Mutating an antibody Fv against a DUF2188 protein

The target is a DUF2188 domain-containing protein from Enterobacterales, with this sequence: MVQYNDGKTVSIQSDGWYGLDSLQKTADAACKQYGKSKATYTHSANANPHLPTGTGVQNTMWECE

The binder starts as these antibody variable domains: VH: EVQLVESGGGVVQPGGSLRLSCAASGFTFSISAMHWVRQAPGKGLEWVSVIMSNGINKYYADSVKGRFSISRDDSKNSLYLQMNSLRTEDTALYYCAKAPRAYIGDKYISPSAMDVWGQGTTVTVSS VL: QSVLTQPPSASGTPGQRVTISCSGSSSNIGDHEVNWYQQLPGTAPKLLIYSNNNRPSGVPDRFSGSKSGTSASLAISGLQSEDEADYYCAALDDSSNLVFGGGTKLTVL

Backbone model:
Amino acid sequence: MVQYNDGKTVSIQSDGWYGLDSLQKTADAACKQYGKSKATYTHSANANPHLPTGTGVQNTMWECE
Amino acid sequence: EVQLVESGGGVVQPGGSLRLSCAASGFTFSISAMHWVRQAPGKGLEWVSVIMSNGINKYYADSVKGRFSISRDDSKNSLYLQMNSLRTEDTALYYCAKAPRAYIGDKYISPSAMDVWGQGTTVTVSS
Amino acid sequence: QSVLTQPPSASGTPGQRVTISCSGSSSNIGDHEVNWYQQLPGTAPKLLIYSNNNRPSGVPDRFSGSKSGTSASLAISGLQSEDEADYYCAALDDSSNLVFGGGTKLTVL
């Protein structure tokens, strides 16, 4: 689920099962809404900052190119 | 040393039930997604089920949905598989497996990967 | 029959390079990461490649993975006799299932 999109940075929330390839098409589509062509993964963080790092839902961060 | 030890296999008749256990040690069980995978004699690997670290999110192969139930008890570092309405095609060696950490370096890793496996417990369903 | 299709067997001689293919569809390999497992005779599977092309610690660099379109490939260079094993690809599909390929028995001649 896309949580943030300004055409430069996209944030996609993972459901905790699917990985980065699974999210790539969603990220690319988000970038294309702003005339960009492709998203590149940069990093992730916990959606809930009170959980141990790497547990729970992850927000994945992407840059549009 | 990461270890996973399965138990609870046996011989049952069709329609019967079994409960498998997997005892985990050497890693933080409470933050790991856990899987069951089976292998029929002389056949390939078949994924059965996964339970996420929250103990709530669970997924099942279509072949076992409605008959098998995965659960975990983090206080006992244990994973379980309740198998009901067993069929002869459920005959297999059942492996417990853990997903890797969500990150290796900076790279996010899907919990669909399984980096440590047990040795399995045998389930035979026959008349 | 697995929806991820692997050749049932492959072979090579020591020192050669062999490849094992894994053919799927847009709804599995096309959309999702591929992992590879090695299963030595009489043992549990071992993770060989994760996220298409990454090696876990302890896996020699002569093992490599790649993915293109709806297909994935495992390459083994400098083939050794201890590489004789069954090899499985695996991927998620669009329906939250995890699917294994049918497996490839590699024989080192």

Numbering runs sequentially along each chain, not by an antibody scheme. The target site includes a loop from Asp15 to Gly19, the helix after it, nearby strands, and a loop from Leu51 to Gly56. Both antibody chains surround target Trp17. All structures and outcomes here come from computational prediction, not measurement. Each step mutates the incumbent, the best design so far.

Step 1 pairs heavy-chain Tyr103Asp and Ser110Trp, which lower predicted affinity relative to the start. Aspartate gives up the tyrosine's contacts with target Ser44, Gly54 and Gln58, while tryptophan trades a hydrogen bond to the target Trp17 backbone for packing against Gly16. Either loss could be responsible.

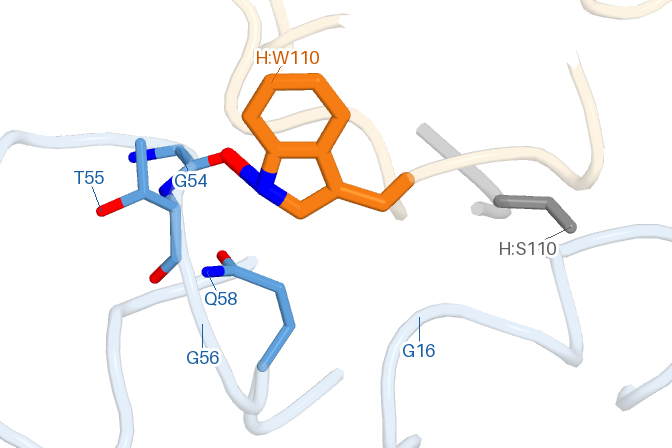
Heavy-chain Ser110Trp near target Gly16 and Gln58, with the old binder overlaid on the new pose, the old side chain gray, the new orange and the target blue. Only one of the repeated predictions is pictured each time, with dashes for its possible hydrogen bonds; the description keeps to bonds found in a majority of the models.

In step 2, the thing to know about heavy-chain Tyr103Arg with light-chain Asn97Thr is that they weaken the modeled interaction. Arginine still reaches target Ser44, Gly54 and Gln58, and light-chain position 97 has no steady contact before or after. The contacts don't explain the drop.

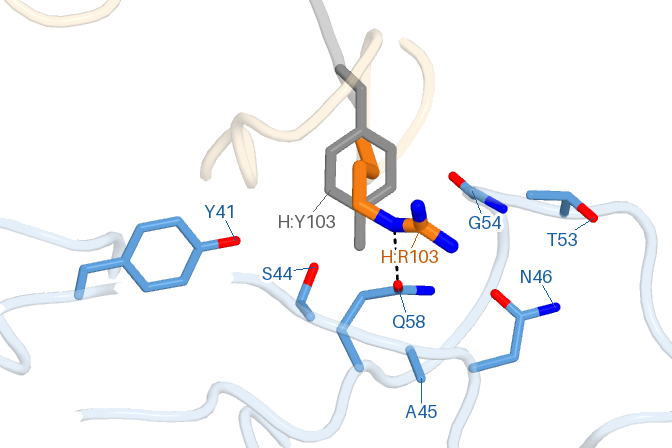
Heavy-chain Tyr103Arg beside target Ser44, Gly54 and Gln58.

The step 3 variant, heavy-chain Ser112Met with light-chain Glu33Tyr, shows reduced predicted binding. Methionine rests against target Trp17 as serine does. Tyrosine removes a like-charge pairing with target Asp21, but loses hydrogen bonds to Ser22 and the backbone of Leu20 and Asp21. A carboxylate suits the exposed amides at a helix's start, which may outweigh the repulsion.

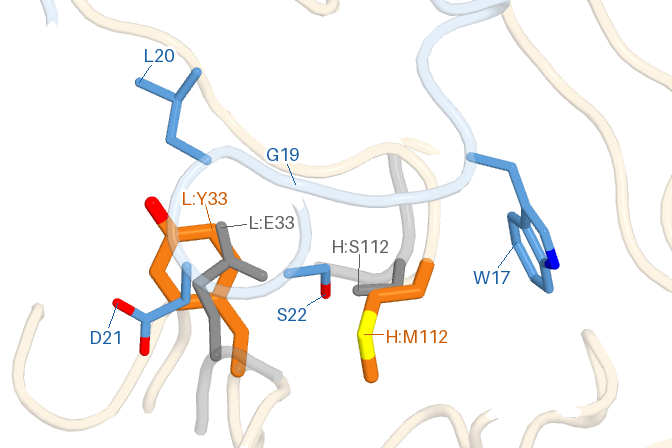
Light-chain Glu33Tyr and heavy-chain Ser112Met with target Trp17 and Gly19 through Ser22.

Step 4 models heavy-chain Ser112Glu with light-chain Ser95Pro, which appear to impair computed binding. Proline gains a backbone hydrogen bond to target Tyr18, but light-chain Asp93, Asp94 and Ser96 lose theirs. Glutamate meanwhile puts a charge against target Trp17, possibly at a desolvation cost.

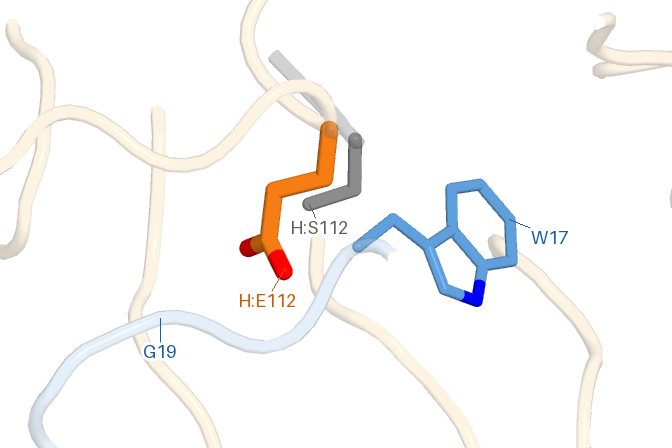
Heavy-chain Ser112Glu near target Trp17 and Gly19.

For step 5, calculations indicate that heavy-chain Val50Tyr with light-chain His32Thr strongly disfavors complex formation. Threonine loses the histidine's packing with target Tyr18 and its hydrogen bond to Ser22. Tyrosine still meets target Trp17, but heavy-chain Met52 no longer does, which suggests crowding.

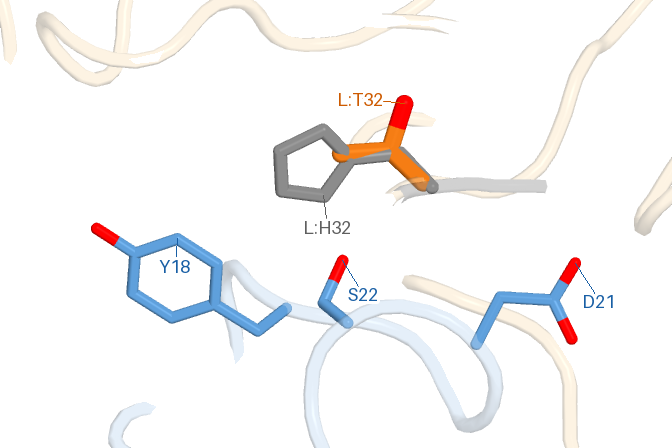
Light-chain His32Thr beside target Tyr18, Asp21 and Ser22.

With the start still the baseline, step 6's heavy-chain Tyr103Ile and Ile104Glu raise predicted affinity, and both carry forward. Isoleucine keeps the packing against target Gly54 and Gln58, swapping the Gln58 hydrogen bond for a backbone one with Gly54. Heavy-chain Asn57 and Tyr59 now reach target Asp15. Heavy-chain position 104 has no steady contact either way, though its contribution can't be separated out.

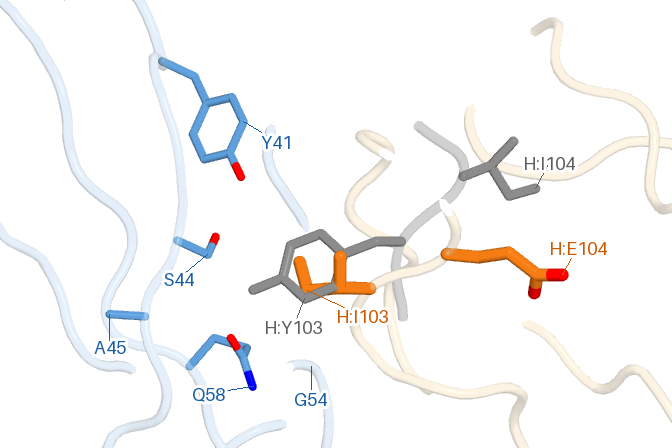
Heavy-chain Tyr103Ile and Ile104Glu with target Ser44, Gly54 and Gln58.

The main point about step 7, heavy-chain Ile103Arg with Pro111Ala, is that it strengthens the predicted interaction and becomes the incumbent. Arginine leaves target Gly54 and Gln58 to hydrogen-bond with the Ser44 backbone. Alanine stays against target Trp17 and adds a backbone hydrogen bond with Gly16, plausibly through the amide hydrogen that proline lacks. Since the same arginine appears in step 2, context seems to matter.

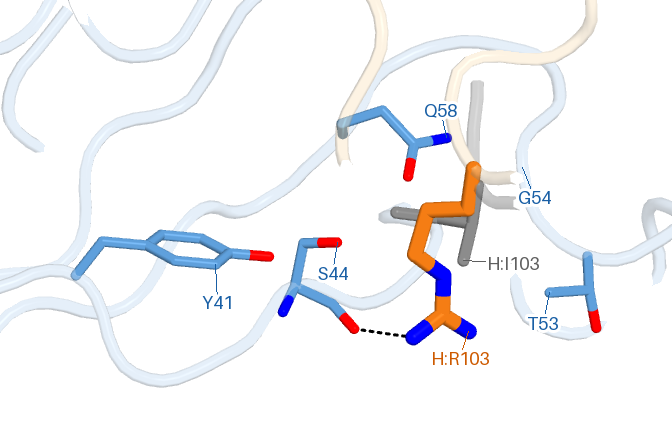
Heavy-chain Ile103Arg near target Ser44, Thr53 and Gly54.

Step 8's variant, heavy-chain Tyr108Lys with light-chain Asn52Glu, shows greatly reduced predicted binding. The tyrosine spans target Gly19, Leu20, Ser44, Gln58 and Thr60, whereas lysine only grazes Asp21. Glutamate replaces a hydrogen bond to target Asp21 with a nearby like charge. Both changes look costly.

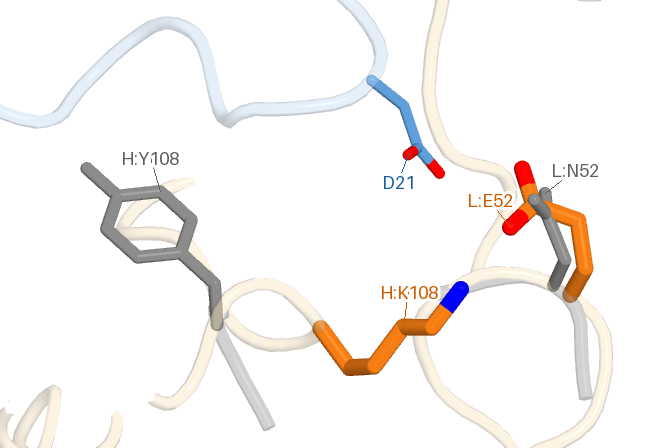
Heavy-chain Tyr108Lys and light-chain Asn52Glu near target Asp21, with the old binder overlaid on the new pose.

Modeled in step 9 are heavy-chain Ser110His and Ala111Leu, which are expected to impair binding. Histidine lies against target Gly19 but loses the serine's bond to the Trp17 backbone, echoing step 1. Leucine keeps the backbone bond with target Gly16 and shifts its packing there from Trp17.

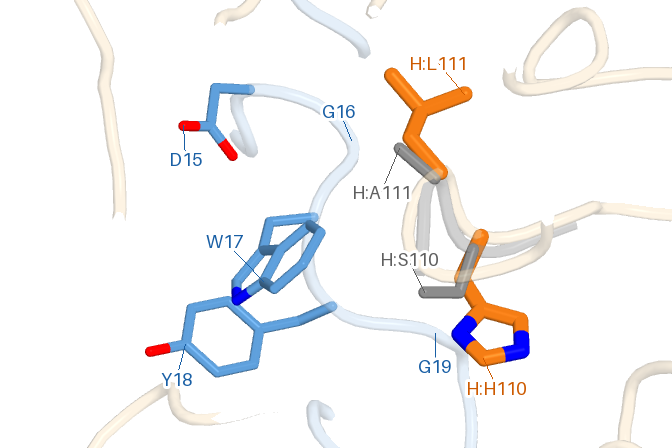
Heavy-chain Ser110His and Ala111Leu along target Asp15 through Gly19.

Calculations for step 10 indicate that heavy-chain Ile31Val with light-chain Leu98Asp is roughly neutral toward complex formation, so the incumbent stays. Valine preserves the contacts with target Pro52 and Thr55. Aspartate still touches target Trp17, so this edge of the pocket apparently tolerates a charge.

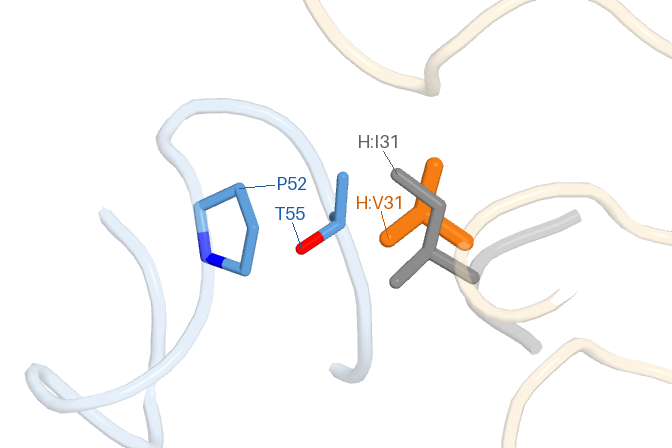
Heavy-chain Ile31Val beside target Pro52 and Thr55.

Against the incumbent, step 11's heavy-chain Ala111Ile and light-chain Asp31Arg keep predicted affinity near baseline. Isoleucine adds packing against target Gly16. Arginine turns a salt bridge with target Lys25 into a like-charge pairing but retains the backbone bond with Ser22. Either that bridge matters little or the mutations offset each other.

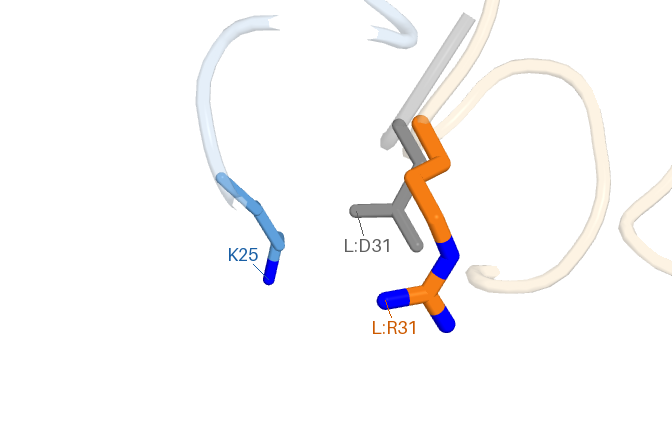
Light-chain Asp31Arg beside target Lys25.

What to know about step 12, heavy-chain Arg103Lys with Ala111Val, is that it leaves the modeled interaction about the same. Both swaps are conservative. Lysine keeps the bond to the target Ser44 backbone and also touches Thr53, while valine retains the contacts with target Gly16 and Trp17.

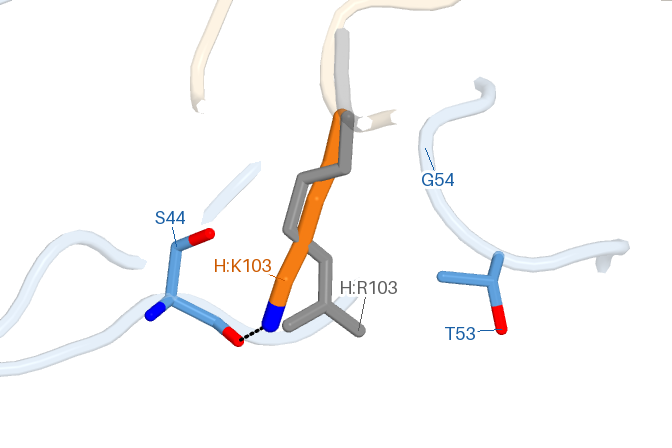
Heavy-chain Arg103Lys near target Ser44, Thr53 and Gly54.

The step 13 variant, heavy-chain Arg103Gln with light-chain Leu92Phe, shows essentially unchanged predicted binding. Glutamine hydrogen-bonds to target Ser44 and Gln58, suggesting that a positive charge is optional there. Phenylalanine covers target Trp17 and Tyr18 much as leucine does.

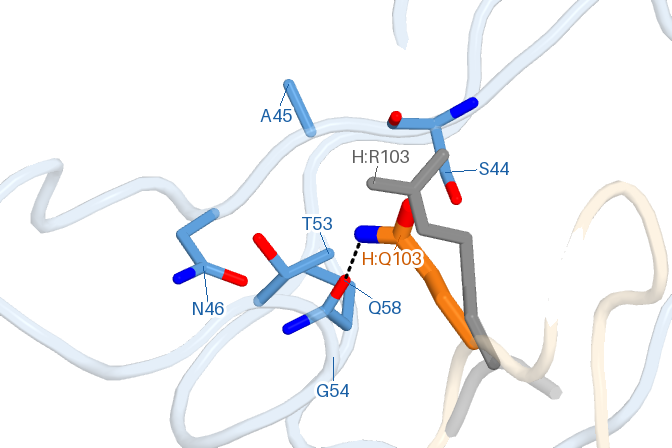
Heavy-chain Arg103Gln among target Ser44, Thr53, Gly54 and Gln58.

Step 14 models heavy-chain Ile109Leu with light-chain Glu33Gly, which appear to impair computed binding. Heavy-chain position 109 only brushes target Gly16 either way. Glycine forfeits the glutamate's packing and hydrogen bonds across target Gly19 to Ser22. Together with step 3, this points to those bonds as valuable.

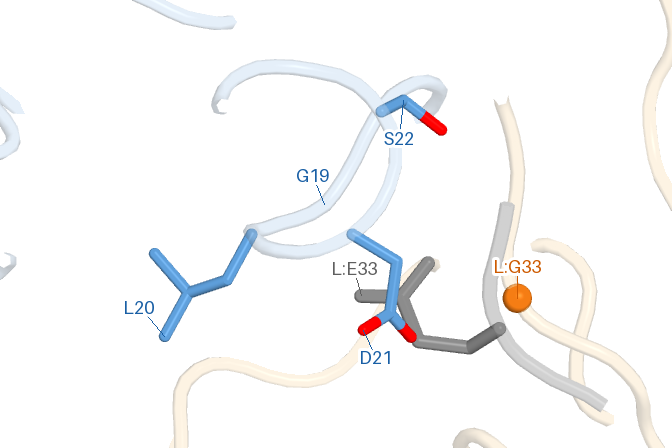
Light-chain Glu33Gly beside target Gly19 through Ser22.

In step 15, calculations put heavy-chain Ile31Val with light-chain Ser96Asn at about neutral for complex formation. Valine holds target Thr55 but this time misses Pro52. Asparagine, like serine, hydrogen-bonds to target Trp17 and Tyr18, which may explain the tolerance.

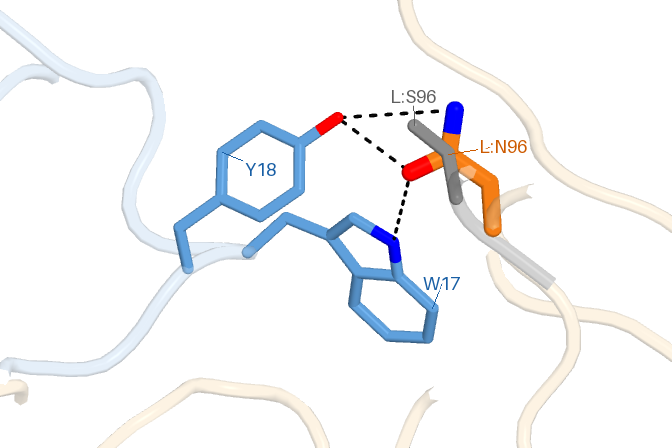
Light-chain Ser96Asn beside target Trp17 and Tyr18.

With the step 7 design still the baseline, step 16's heavy-chain Ile31Tyr and Ala111Leu raise predicted affinity, giving a new incumbent. Tyrosine meets target Pro52 and Thr55 as isoleucine does, and aromatic rings often stack well on proline. Leucine again keeps the target Gly16 backbone bond and moves its packing from Trp17 to Gly16. Neither earns sole credit, but Ser110His now looks the likelier culprit in step 9.

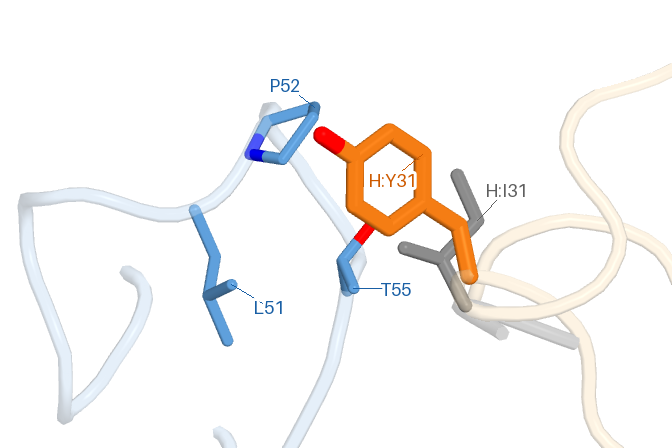
Heavy-chain Ile31Tyr near target Leu51, Pro52 and Thr55.

The point about step 17, heavy-chain Asn57Arg with light-chain Ser96Leu, is that it leaves the predicted interaction largely alone. Arginine converts a hydrogen bond with target Asp15 into a salt bridge, while leucine exchanges hydrogen bonding to target Tyr18 for packing against Trp17 and Tyr18. Gains and losses may cancel.

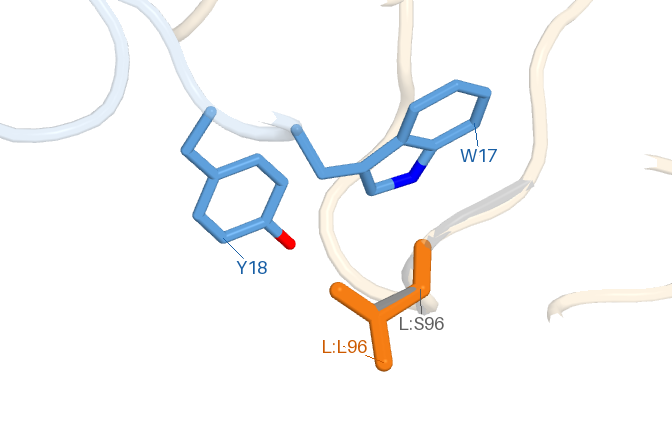
Light-chain Ser96Leu beside target Trp17 and Tyr18.

Step 18 models heavy-chain Tyr59Trp with light-chain Leu98Pro, which appear to leave computed binding about level. Tryptophan merely skims target Asp15, losing the tyrosine's hydrogen bond there and its contact with Trp17. Proline, like leucine, touches target Trp17. The contacts don't reveal why those losses are tolerated.

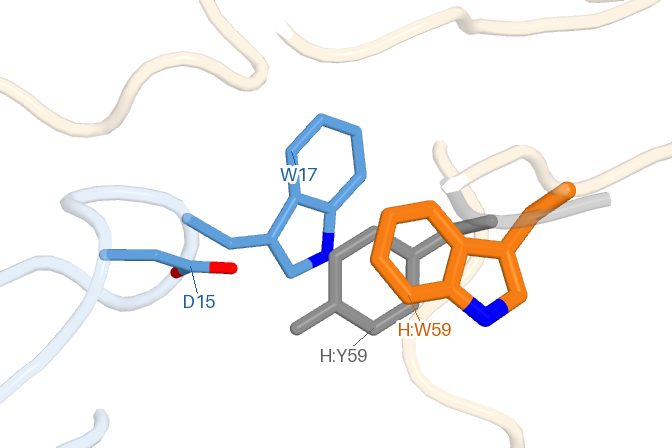
Heavy-chain Tyr59Trp near target Asp15 and Trp17.

The best design overall comes from step 16 and is predicted to bind far better than the start, with a confidently modeled interface. It carries heavy-chain Ile31Tyr, Tyr103Arg, Ile104Glu and Pro111Leu, with the light chain unchanged: VH: EVQLVESGGGVVQPGGSLRLSCAASGFTFSYSAMHWVRQAPGKGLEWVSVIMSNGINKYYADSVKGRFSISRDDSKNSLYLQMNSLRTEDTALYYCAKAPRAREGDKYISLSAMDVWGQGTTVTVSS VL: QSVLTQPPSASGTPGQRVTISCSGSSSNIGDHEVNWYQQLPGTAPKLLIYSNNNRPSGVPDRFSGSKSGTSASLAISGLQSEDEADYYCAALDDSSNLVFGGGTKLTVL

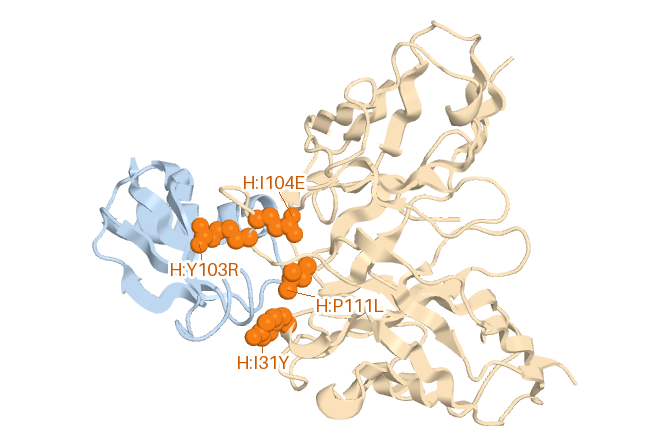
The final complex, with the target pale blue, the binder pale orange and the side chains that differ from the start as orange spheres.

The predictions favor a binder that encloses target Trp17 without crowding it, keeping heavy-chain Val50, Ser110 and Ser112 small, with Ser110 bonded to the target backbone. They also favor the broad aromatic contact of heavy-chain Tyr108, and hydrogen bonds from light-chain His32, Glu33 and Asn52 to the start of the target helix. Gains accompany an aromatic at heavy-chain 31 and a nonpolar residue at heavy-chain 111 whose backbone can bond with target Gly16. Heavy-chain 103 accepts arginine, lysine or glutamine in the improved background, and light-chain 92, 96 and 98 look permissive.

Because the mutations come in pairs, these assignments are inferences. On that footing, the predictions argue against bulk at heavy-chain 50, 110 or 112, removing the ring at heavy-chain 108, adding an acid beside target Asp21, and stripping away the light chain's hydrogen bonds to the helix.